Engineer: This site on the toxin CcdB mixes exposed hydrophobic side chains with charged ones, mostly on loops. How does a small helical binder cover the greasy parts while satisfying the polar groups?

The target: MKQFDVFTNPDPASAKSHPYLVVLQSDVLDRLNTRIVAPLIPPTSLPFFERLMPVVSVEGASYVIDPTNMGAVHVRMLKNPVASLSGYRERILAAIDLVIVGI

The starting binder: GLEERLERMEEKAPRSQKAVKQILQEQVAAVKADGKYSEEEKEEYARSAAEFFERVVRNWDAAIGKMRALVEAQ

Co-folded model of the target and the binder:
């Protein structure tokens, strides 16, 4: 798996609120057994916080990344990526730079 | 070293938080001025923006706190 790979959320308790996770952890840390991920949240009728929550497309639908709600997931839970968001790298990293440090 | 990294974090945090706060304030004002949203939706949006900002502040404070602990332990 690589940075910016997208996986189905393996936790059934939270999968309805955010159906996907994106790996934000750098590939240079690929020896670790965990990955830092952020949730992809479905759109609502209210506008997203522009520049702070990047809008991305996964499997033909729009989602936003919430970089304030990162977590760690064991690599065994992350199987068969469904997409890659590497094309959004600059936008994702710019949002992270504003809202969090040191990932 | 670690002390130099802490100084950069402490300098950046207020600028980043100010930028985030300004972005959120502008977006809340735009939603409040838009007649297509109900008063309940406007209040929900403003509450969401405030909660997002509080998470940003907490994340920065936690990161700086961890870095300070590392500096003190060296």
């Amino acid at each position: 798996m690589k940075q910016f790979d997208v996986f189905t959320n393996p936790d059934p308790a939270s999968a309805k609120s955010h159906p996907y996770l994106v790996v934000l952890q750098s590939d240079v840390l690929d020896r670790l057994n965990t990955r830092i991920v952020a949730p992809l949240i479905p759109p609502t009728s209210l506008p997203f916080f522009e520049r702070l929550m990047p809008v991305v497309s996964v499997e033909g639908a729009s989602y936003v990344i919430d970089p304030t709600n990162m977590g760690a997931v064991h690599v065994r839970m992350l199987k068969n990526p469904v997409a890659s968001l590497s094309g959004y790298r600059e936008r994702i990293l710019a949002a992270i730079d504003l809202v969090i440090v040191g990932i | 070293g670690l002390e130099e990294r802490l100084e950069r974090m402490e300098e950046k945090a207020p600028r980043s938080q100010k930028a985030v706060k300004q972005i959120l304030q502008e977006q809340v004002a735009a939603v409040k001025a838009d007649g297509k949203y109900s008063e309940e939706e406007k209040e929900e949006y403003a509450r969401s923006a405030a909660e997002f900002f509080e998470r940003v502040v907490r994340n920065w404070d936690a990161a700086i706190g961890k870095m300070r602990a590392l500096v003190e332990a060296q």

Analyst: It lays two helices across the target's Leu46 to Met53 loop and its tail from Asp97 onward. All structures and effects here are computed, so real binding may differ. Swaps are always in the binder.

Engineer: Does Ala62Arg make it bind better?

Analyst: No, predicted binding stays about the same. Neither side chain makes steady contact with CcdB from this helix 2 position. The start remains the working design.

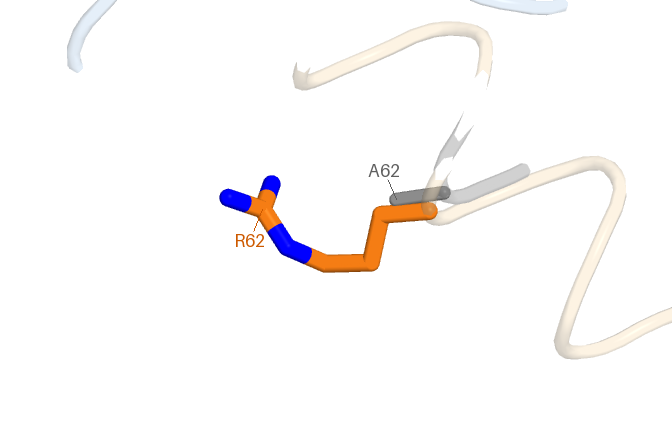
Ala62Arg, with the old side chain gray and the new orange; target residues, otherwise blue, are too distant to draw. Each close-up shows one of several predicted models, with close polar atoms joined by dashes; the text follows the consensus of the predictions, so the two can differ.

Engineer: After Val56Trp, does it bind more or less avidly?

Analyst: Far less avidly, the prediction suggests. Val56 on helix 2 meets target Val99, and the variant has no reliable placement. Tryptophan is probably too bulky there.

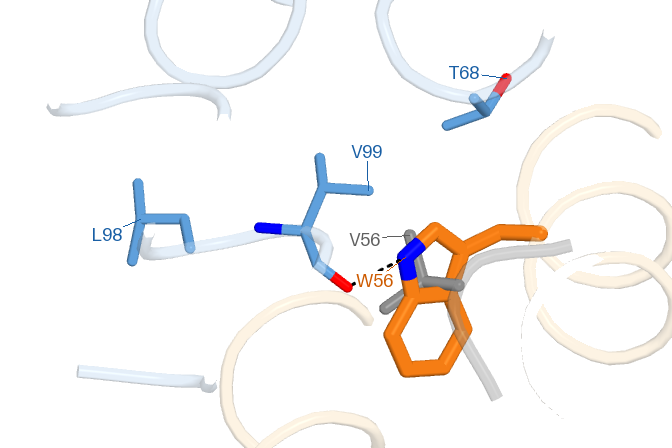
Val56Trp beside target Thr68, Leu98 and Val99.

Engineer: Does binding rise after Tyr45Ile?

Analyst: No, it is predicted to fall. Tyr45 on helix 2 lies against target Leu46, Pro47 and Phe49. Isoleucine's contacts are uncertain, but a branched chain may cover that loop less well than a flat ring.

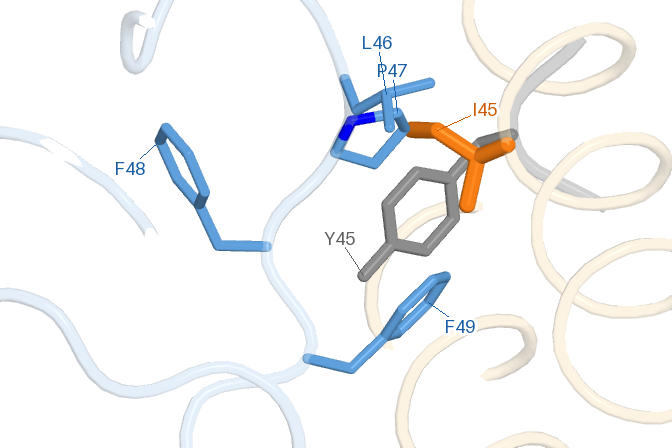
Tyr45Ile beside target Leu46, Pro47, Phe48 and Phe49.

Engineer: What is the net effect of Gln27Met with Val31Ile?

Analyst: A net loss in modelled binding. On helix 1, Met27 still touches target Phe49 but lacks glutamine's hydrogen bond to the target Glu50 backbone. Ile31 keeps valine's contact with target Pro47, whose backbone gains a hydrogen bond from binder Tyr45. The lost bond is a plausible cause, though neither swap is isolated.

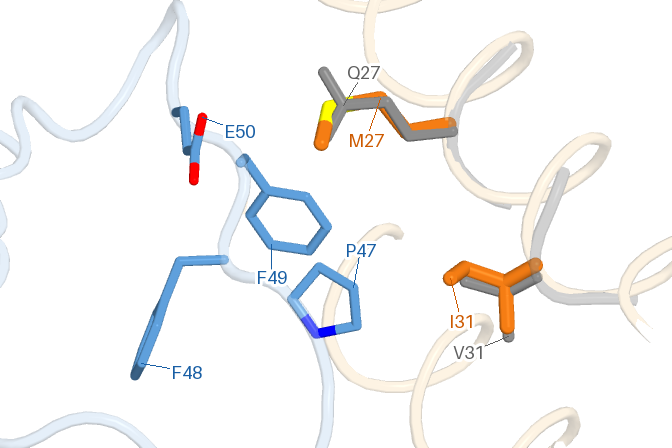
Gln27Met and Val31Ile near target Pro47, Phe49 and Glu50.

Engineer: Would Phe52Ala tighten or loosen the grip?

Analyst: Loosen it greatly, by prediction. From helix 2, Phe52 reaches target Phe49, Leu52, Met53, Thr68 and Val99, bridging loop and tail. No dependable arrangement emerges with alanine, whose methyl presumably leaves a cavity.

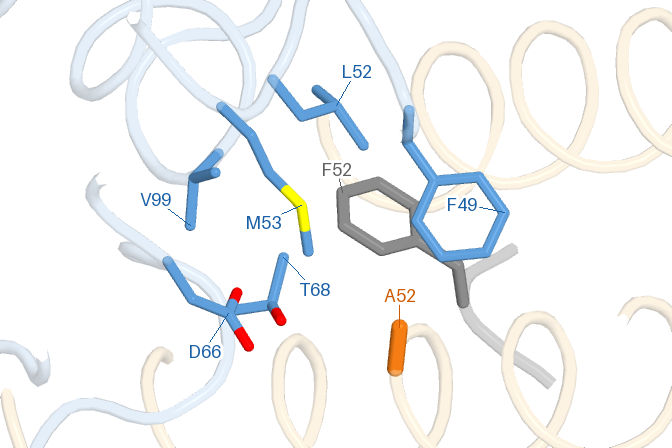
Phe52Ala among target Phe49, Leu52, Met53, Thr68 and Val99.

Engineer: Do Glu41Arg and Asn59Ala improve binding?

Analyst: No, computed binding is worse. On helix 2, Glu41 rests against target Leu46, while Asn59 grazes target Thr68, Val99 and Ile100. The variant's position is uncertain, and those contacts don't explain the loss.

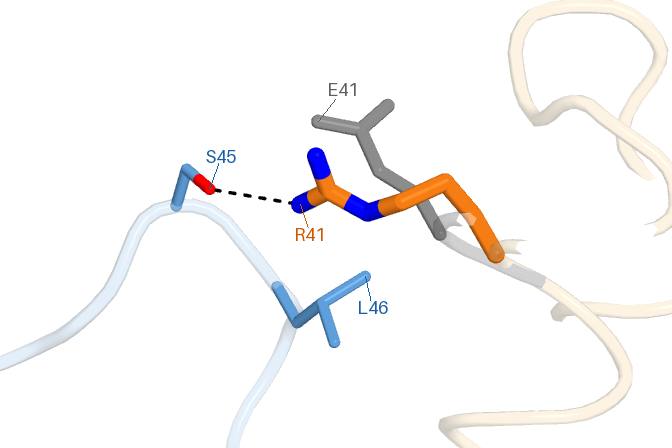
Glu41Arg beside target Ser45 and Leu46.

Engineer: Is binding more or less avid with Tyr45Leu?

Analyst: Less avid, as modelled. Leucine, like isoleucine, gives no settled fit where tyrosine covers target Leu46, Pro47 and Phe49. Hydrophobicity alone seems insufficient.

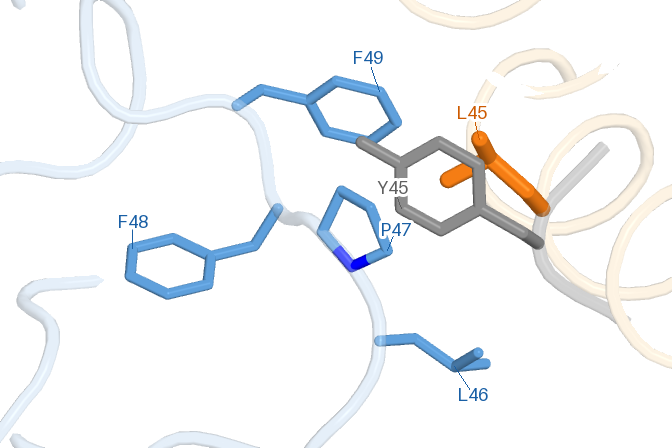
Tyr45Leu with target Leu46, Pro47, Phe48 and Phe49.

Engineer: Tell me whether binding rises after Trp60Ile.

Analyst: Yes, predicted binding rises. On helix 2, Ile60 keeps the contact with target Val101 but gives up tryptophan's hydrogen bond to the target Leu98 backbone. Binder Lys12, which starts with a salt bridge to target Asp97, gains a hydrogen bond to the target Ile100 backbone and contact with target Val101.

Meanwhile binder Ser16 leaves target Leu98, binder Phe52 leaves target Val99, and binder Gln27 loses its backbone bond. Perhaps the smaller side chain lets the target's tail settle well enough to compensate. This becomes the working design.

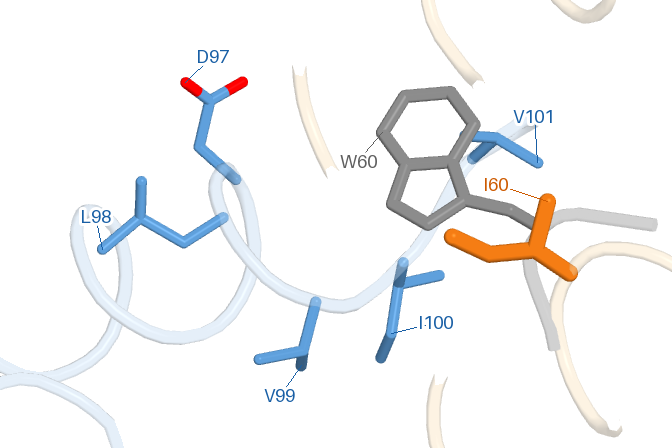
Trp60Ile beside target residues Asp97 through Val101.

Engineer: What is the net effect of adding Tyr37Ala and Tyr45Ile?

Analyst: A large loss in expected binding, with no trustworthy placement. Tyr37, in the binder's connecting loop, joins Tyr45 in covering target Leu46 and Pro47. Removing both rings probably uncovers that patch.

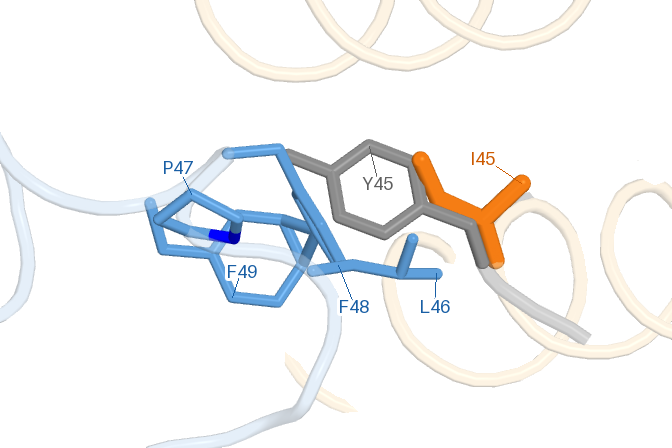
Tyr45Ile near target Leu46, Pro47, Phe48 and Phe49.

Engineer: Would Arg5Glu with Ala19Glu tighten or loosen the grip?

Analyst: Tighten it, the prediction says. Both sit on helix 1. Ala19 only brushes target Leu98, whereas Glu19 lies against it and forms a salt bridge with target Arg51. Glu5 just reaches target Gly102, where arginine has no steady contact. Binder Gln27 regains its contact and backbone bond with target Glu50, while binder Ile23 leaves target Arg51.

The new charge pair is an attractive explanation, but the swaps aren't separated. Both join the working design.

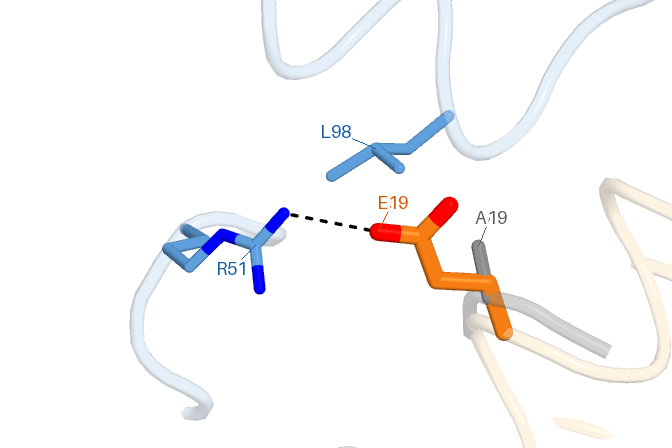
Ala19Glu beside target Arg51 and Leu98.

Engineer: Does Val20Asp make it bind better?

Analyst: No, it is predicted to bind far worse. Val20 on helix 1 nestles against target Leu52 and Leu98. Aspartate leaves the complex unresolved, probably because burying a charge between leucines is costly.

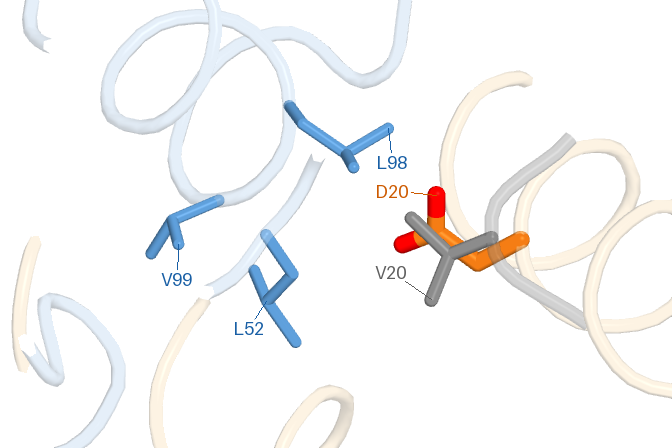
Val20Asp near target Leu52, Leu98 and Val99.

Engineer: After Glu19Met, Leu24Lys, Tyr45Arg and Ala49Ile, is binding more or less avid?

Analyst: Much less avid in the prediction, with no clear docking position. Methionine cannot keep the salt bridge to target Arg51. Binder Leu24, Tyr45 and Ala49 all touch target Phe49, so that ring would face two positive charges and extra bulk. Any of these could hurt.

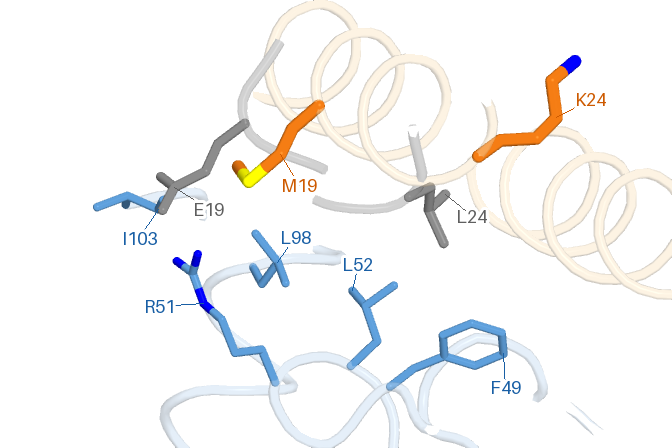
Glu19Met and Leu24Lys near target Phe49, Arg51, Leu52 and Leu98.

Engineer: Does binding rise with Leu24Tyr and Glu44Gln?

Analyst: No, computed binding falls sharply. Leu24 on helix 1 fits against target Phe49 and Leu52, and Glu44 on helix 2 meets target Leu46. Tyrosine may crowd the loop, but the new contacts are uncertain and either swap could contribute.

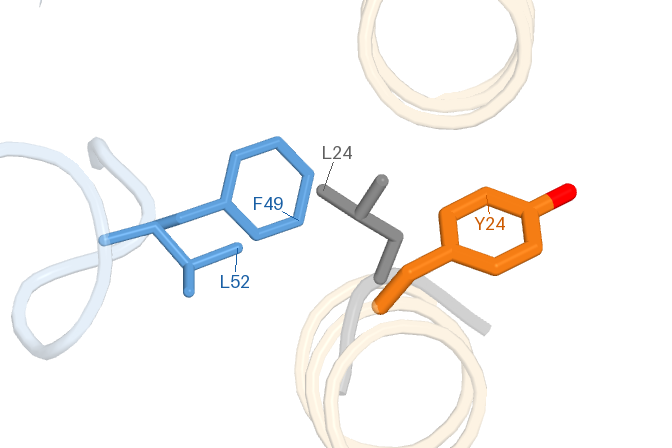
Leu24Tyr beside target Phe49 and Leu52.

Engineer: What is the net effect of Ala13Leu, Glu44Met, Tyr45Glu and Ser48Glu?

Analyst: A large predicted loss, without a credible bound arrangement. Ala13 skims target Val101, Glu44 touches target Leu46, and Ser48 skims target Phe49. Losing the Tyr45 ring while bringing two carboxylates near that hydrophobic loop looks unfavorable, though blame can't be divided.

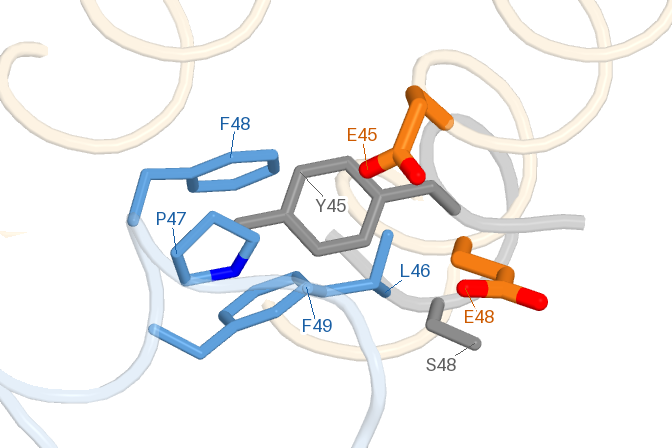
Tyr45Glu and Ser48Glu near target Leu46, Pro47 and Phe49.

Engineer: Would Met9Gln with Phe52Val tighten or loosen the hold?

Analyst: Loosen it severely, as modelled, leaving the fit undefined. Met9 on helix 1 covers target Val101 and Gly102, and glutamine is more polar. Valine probably cannot span target Phe49, Leu52, Met53 and Thr68 as Phe52 does. Both may sacrifice hydrophobic contact.

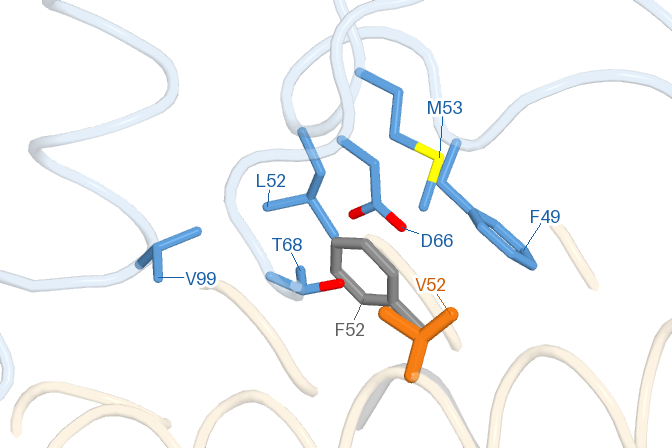
Phe52Val among target Phe49, Leu52, Met53, Thr68 and Val99.

Engineer: Do Val20Phe, Ile23Met, Leu24Phe and Arg55Gln improve binding?

Analyst: No, expected binding is far worse. The first three positions all meet target Leu52, where two added rings may not fit. On helix 2, Arg55 hydrogen bonds to target Thr68 and makes a salt bridge with target Asp66 that glutamine cannot reproduce. Without a reliable structure, both explanations stay tentative.

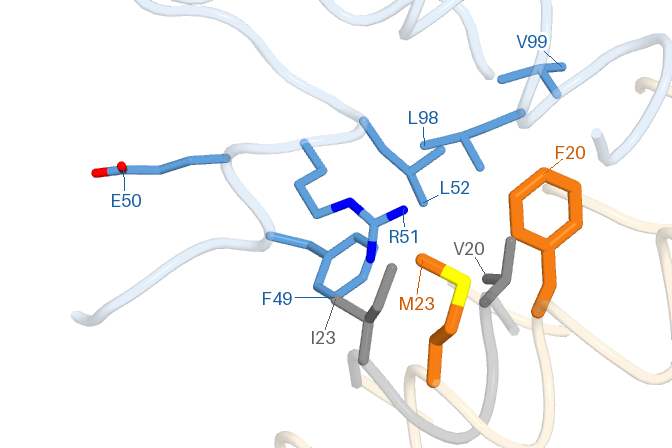
Val20Phe and Ile23Met near target Phe49, Arg51, Leu52 and Leu98.

Engineer: With Ala13Met, Gln27Asn, Glu41Trp and Phe52Tyr, does it bind more or less avidly?

Analyst: Far less avidly, by prediction, and its placement is doubtful. Asparagine may fall short of the target Glu50 backbone, tyrosine brings a hydroxyl into a largely hydrophobic pocket, and the others add bulk near target Val101 and Leu46. No single cause is established.

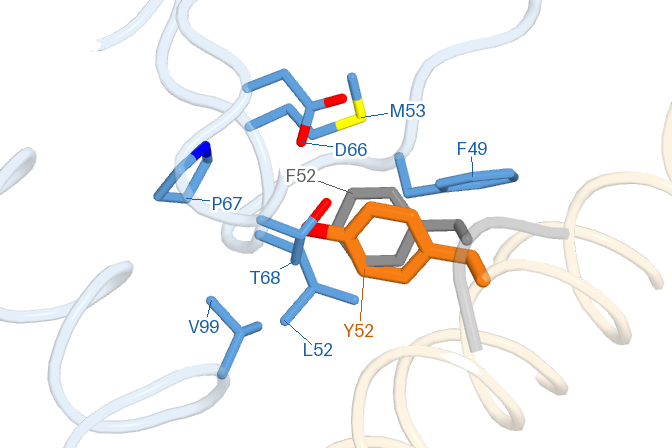
Phe52Tyr among target Phe49, Leu52, Met53, Asp66 and Thr68.

Engineer: Does binding rise after Tyr45His, Ala49Gly, Ile60Met and Ala62Glu?

Analyst: Yes, modelled binding rises. His45 loses target Leu46 but keeps a ring against target Pro47 and Phe49, and hydrogen bonds to that proline's backbone. Met60 extends isoleucine's contact with target Val101 to Val99 and Ile100. Gly49 only grazes target Phe49, and position 62 still has no steady partner. Binder Ile23 regains target Arg51, while binder Phe52 loses target Phe49.

The polar ring and flexible methionine may both help, but neither is isolated. All four swaps enter the working design.

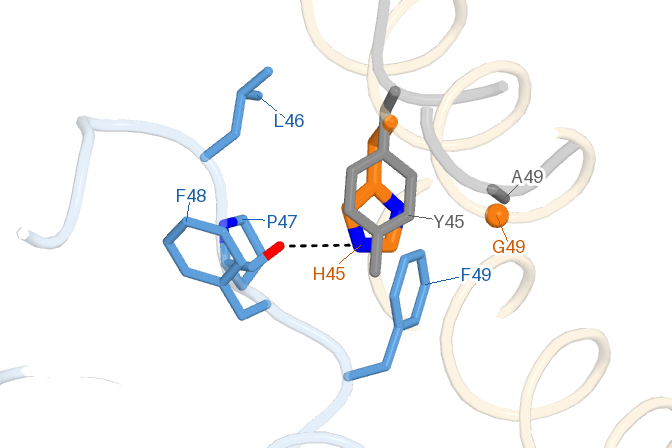
Tyr45His and Ala49Gly near target Leu46, Pro47 and Phe49.

Engineer: Which design is best overall?

Analyst: That one, predicted to bind far better than the start. It carries Arg5Glu, Ala19Glu, Tyr45His, Ala49Gly, Trp60Met and Ala62Glu.

Its sequence: GLEEELERMEEKAPRSQKEVKQILQEQVAAVKADGKYSEEEKEEHARSGAEFFERVVRNMDEAIGKMRALVEAQ

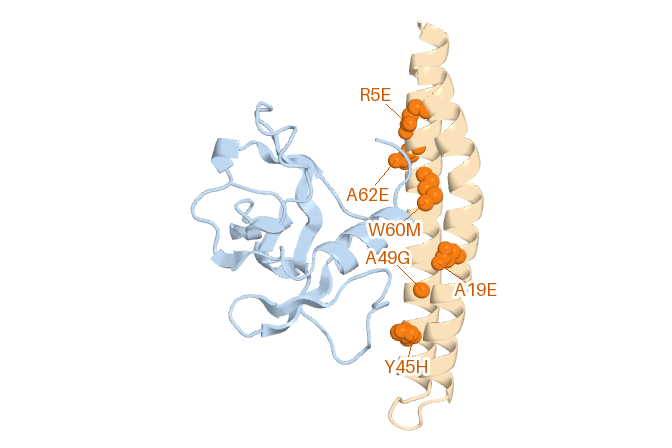
The final complex, with the target pale blue, the binder pale orange and side chains differing from the start as orange spheres.

Engineer: So what does this target want from a binder?

Analyst: The predictions favor a closely fitted hydrophobic center: binder Phe52 between the target's loop and tail, compact Val20 and Val56, and probably Leu24. Over target Pro47 they favor rings, with Tyr37 and either tyrosine or histidine at binder position 45. Near target Val101, binder position 60 does better with isoleucine than tryptophan, and methionine suits the best combination.

Around that center, the favored design pairs binder Lys12 with target Asp97 and binder Glu19 with target Arg51. Binder Gln27, His45 and Asn59 hydrogen bond to the target's backbone, and binder Arg55 to target Thr68, though their separate contributions are unknown.

Single swaps in the binder argue against aspartate at 20, tryptophan at 56, alanine at 52 and branched aliphatic chains at 45. Combined swaps suggest, less firmly, avoiding extra charge or bulk against target Phe49 and Leu52.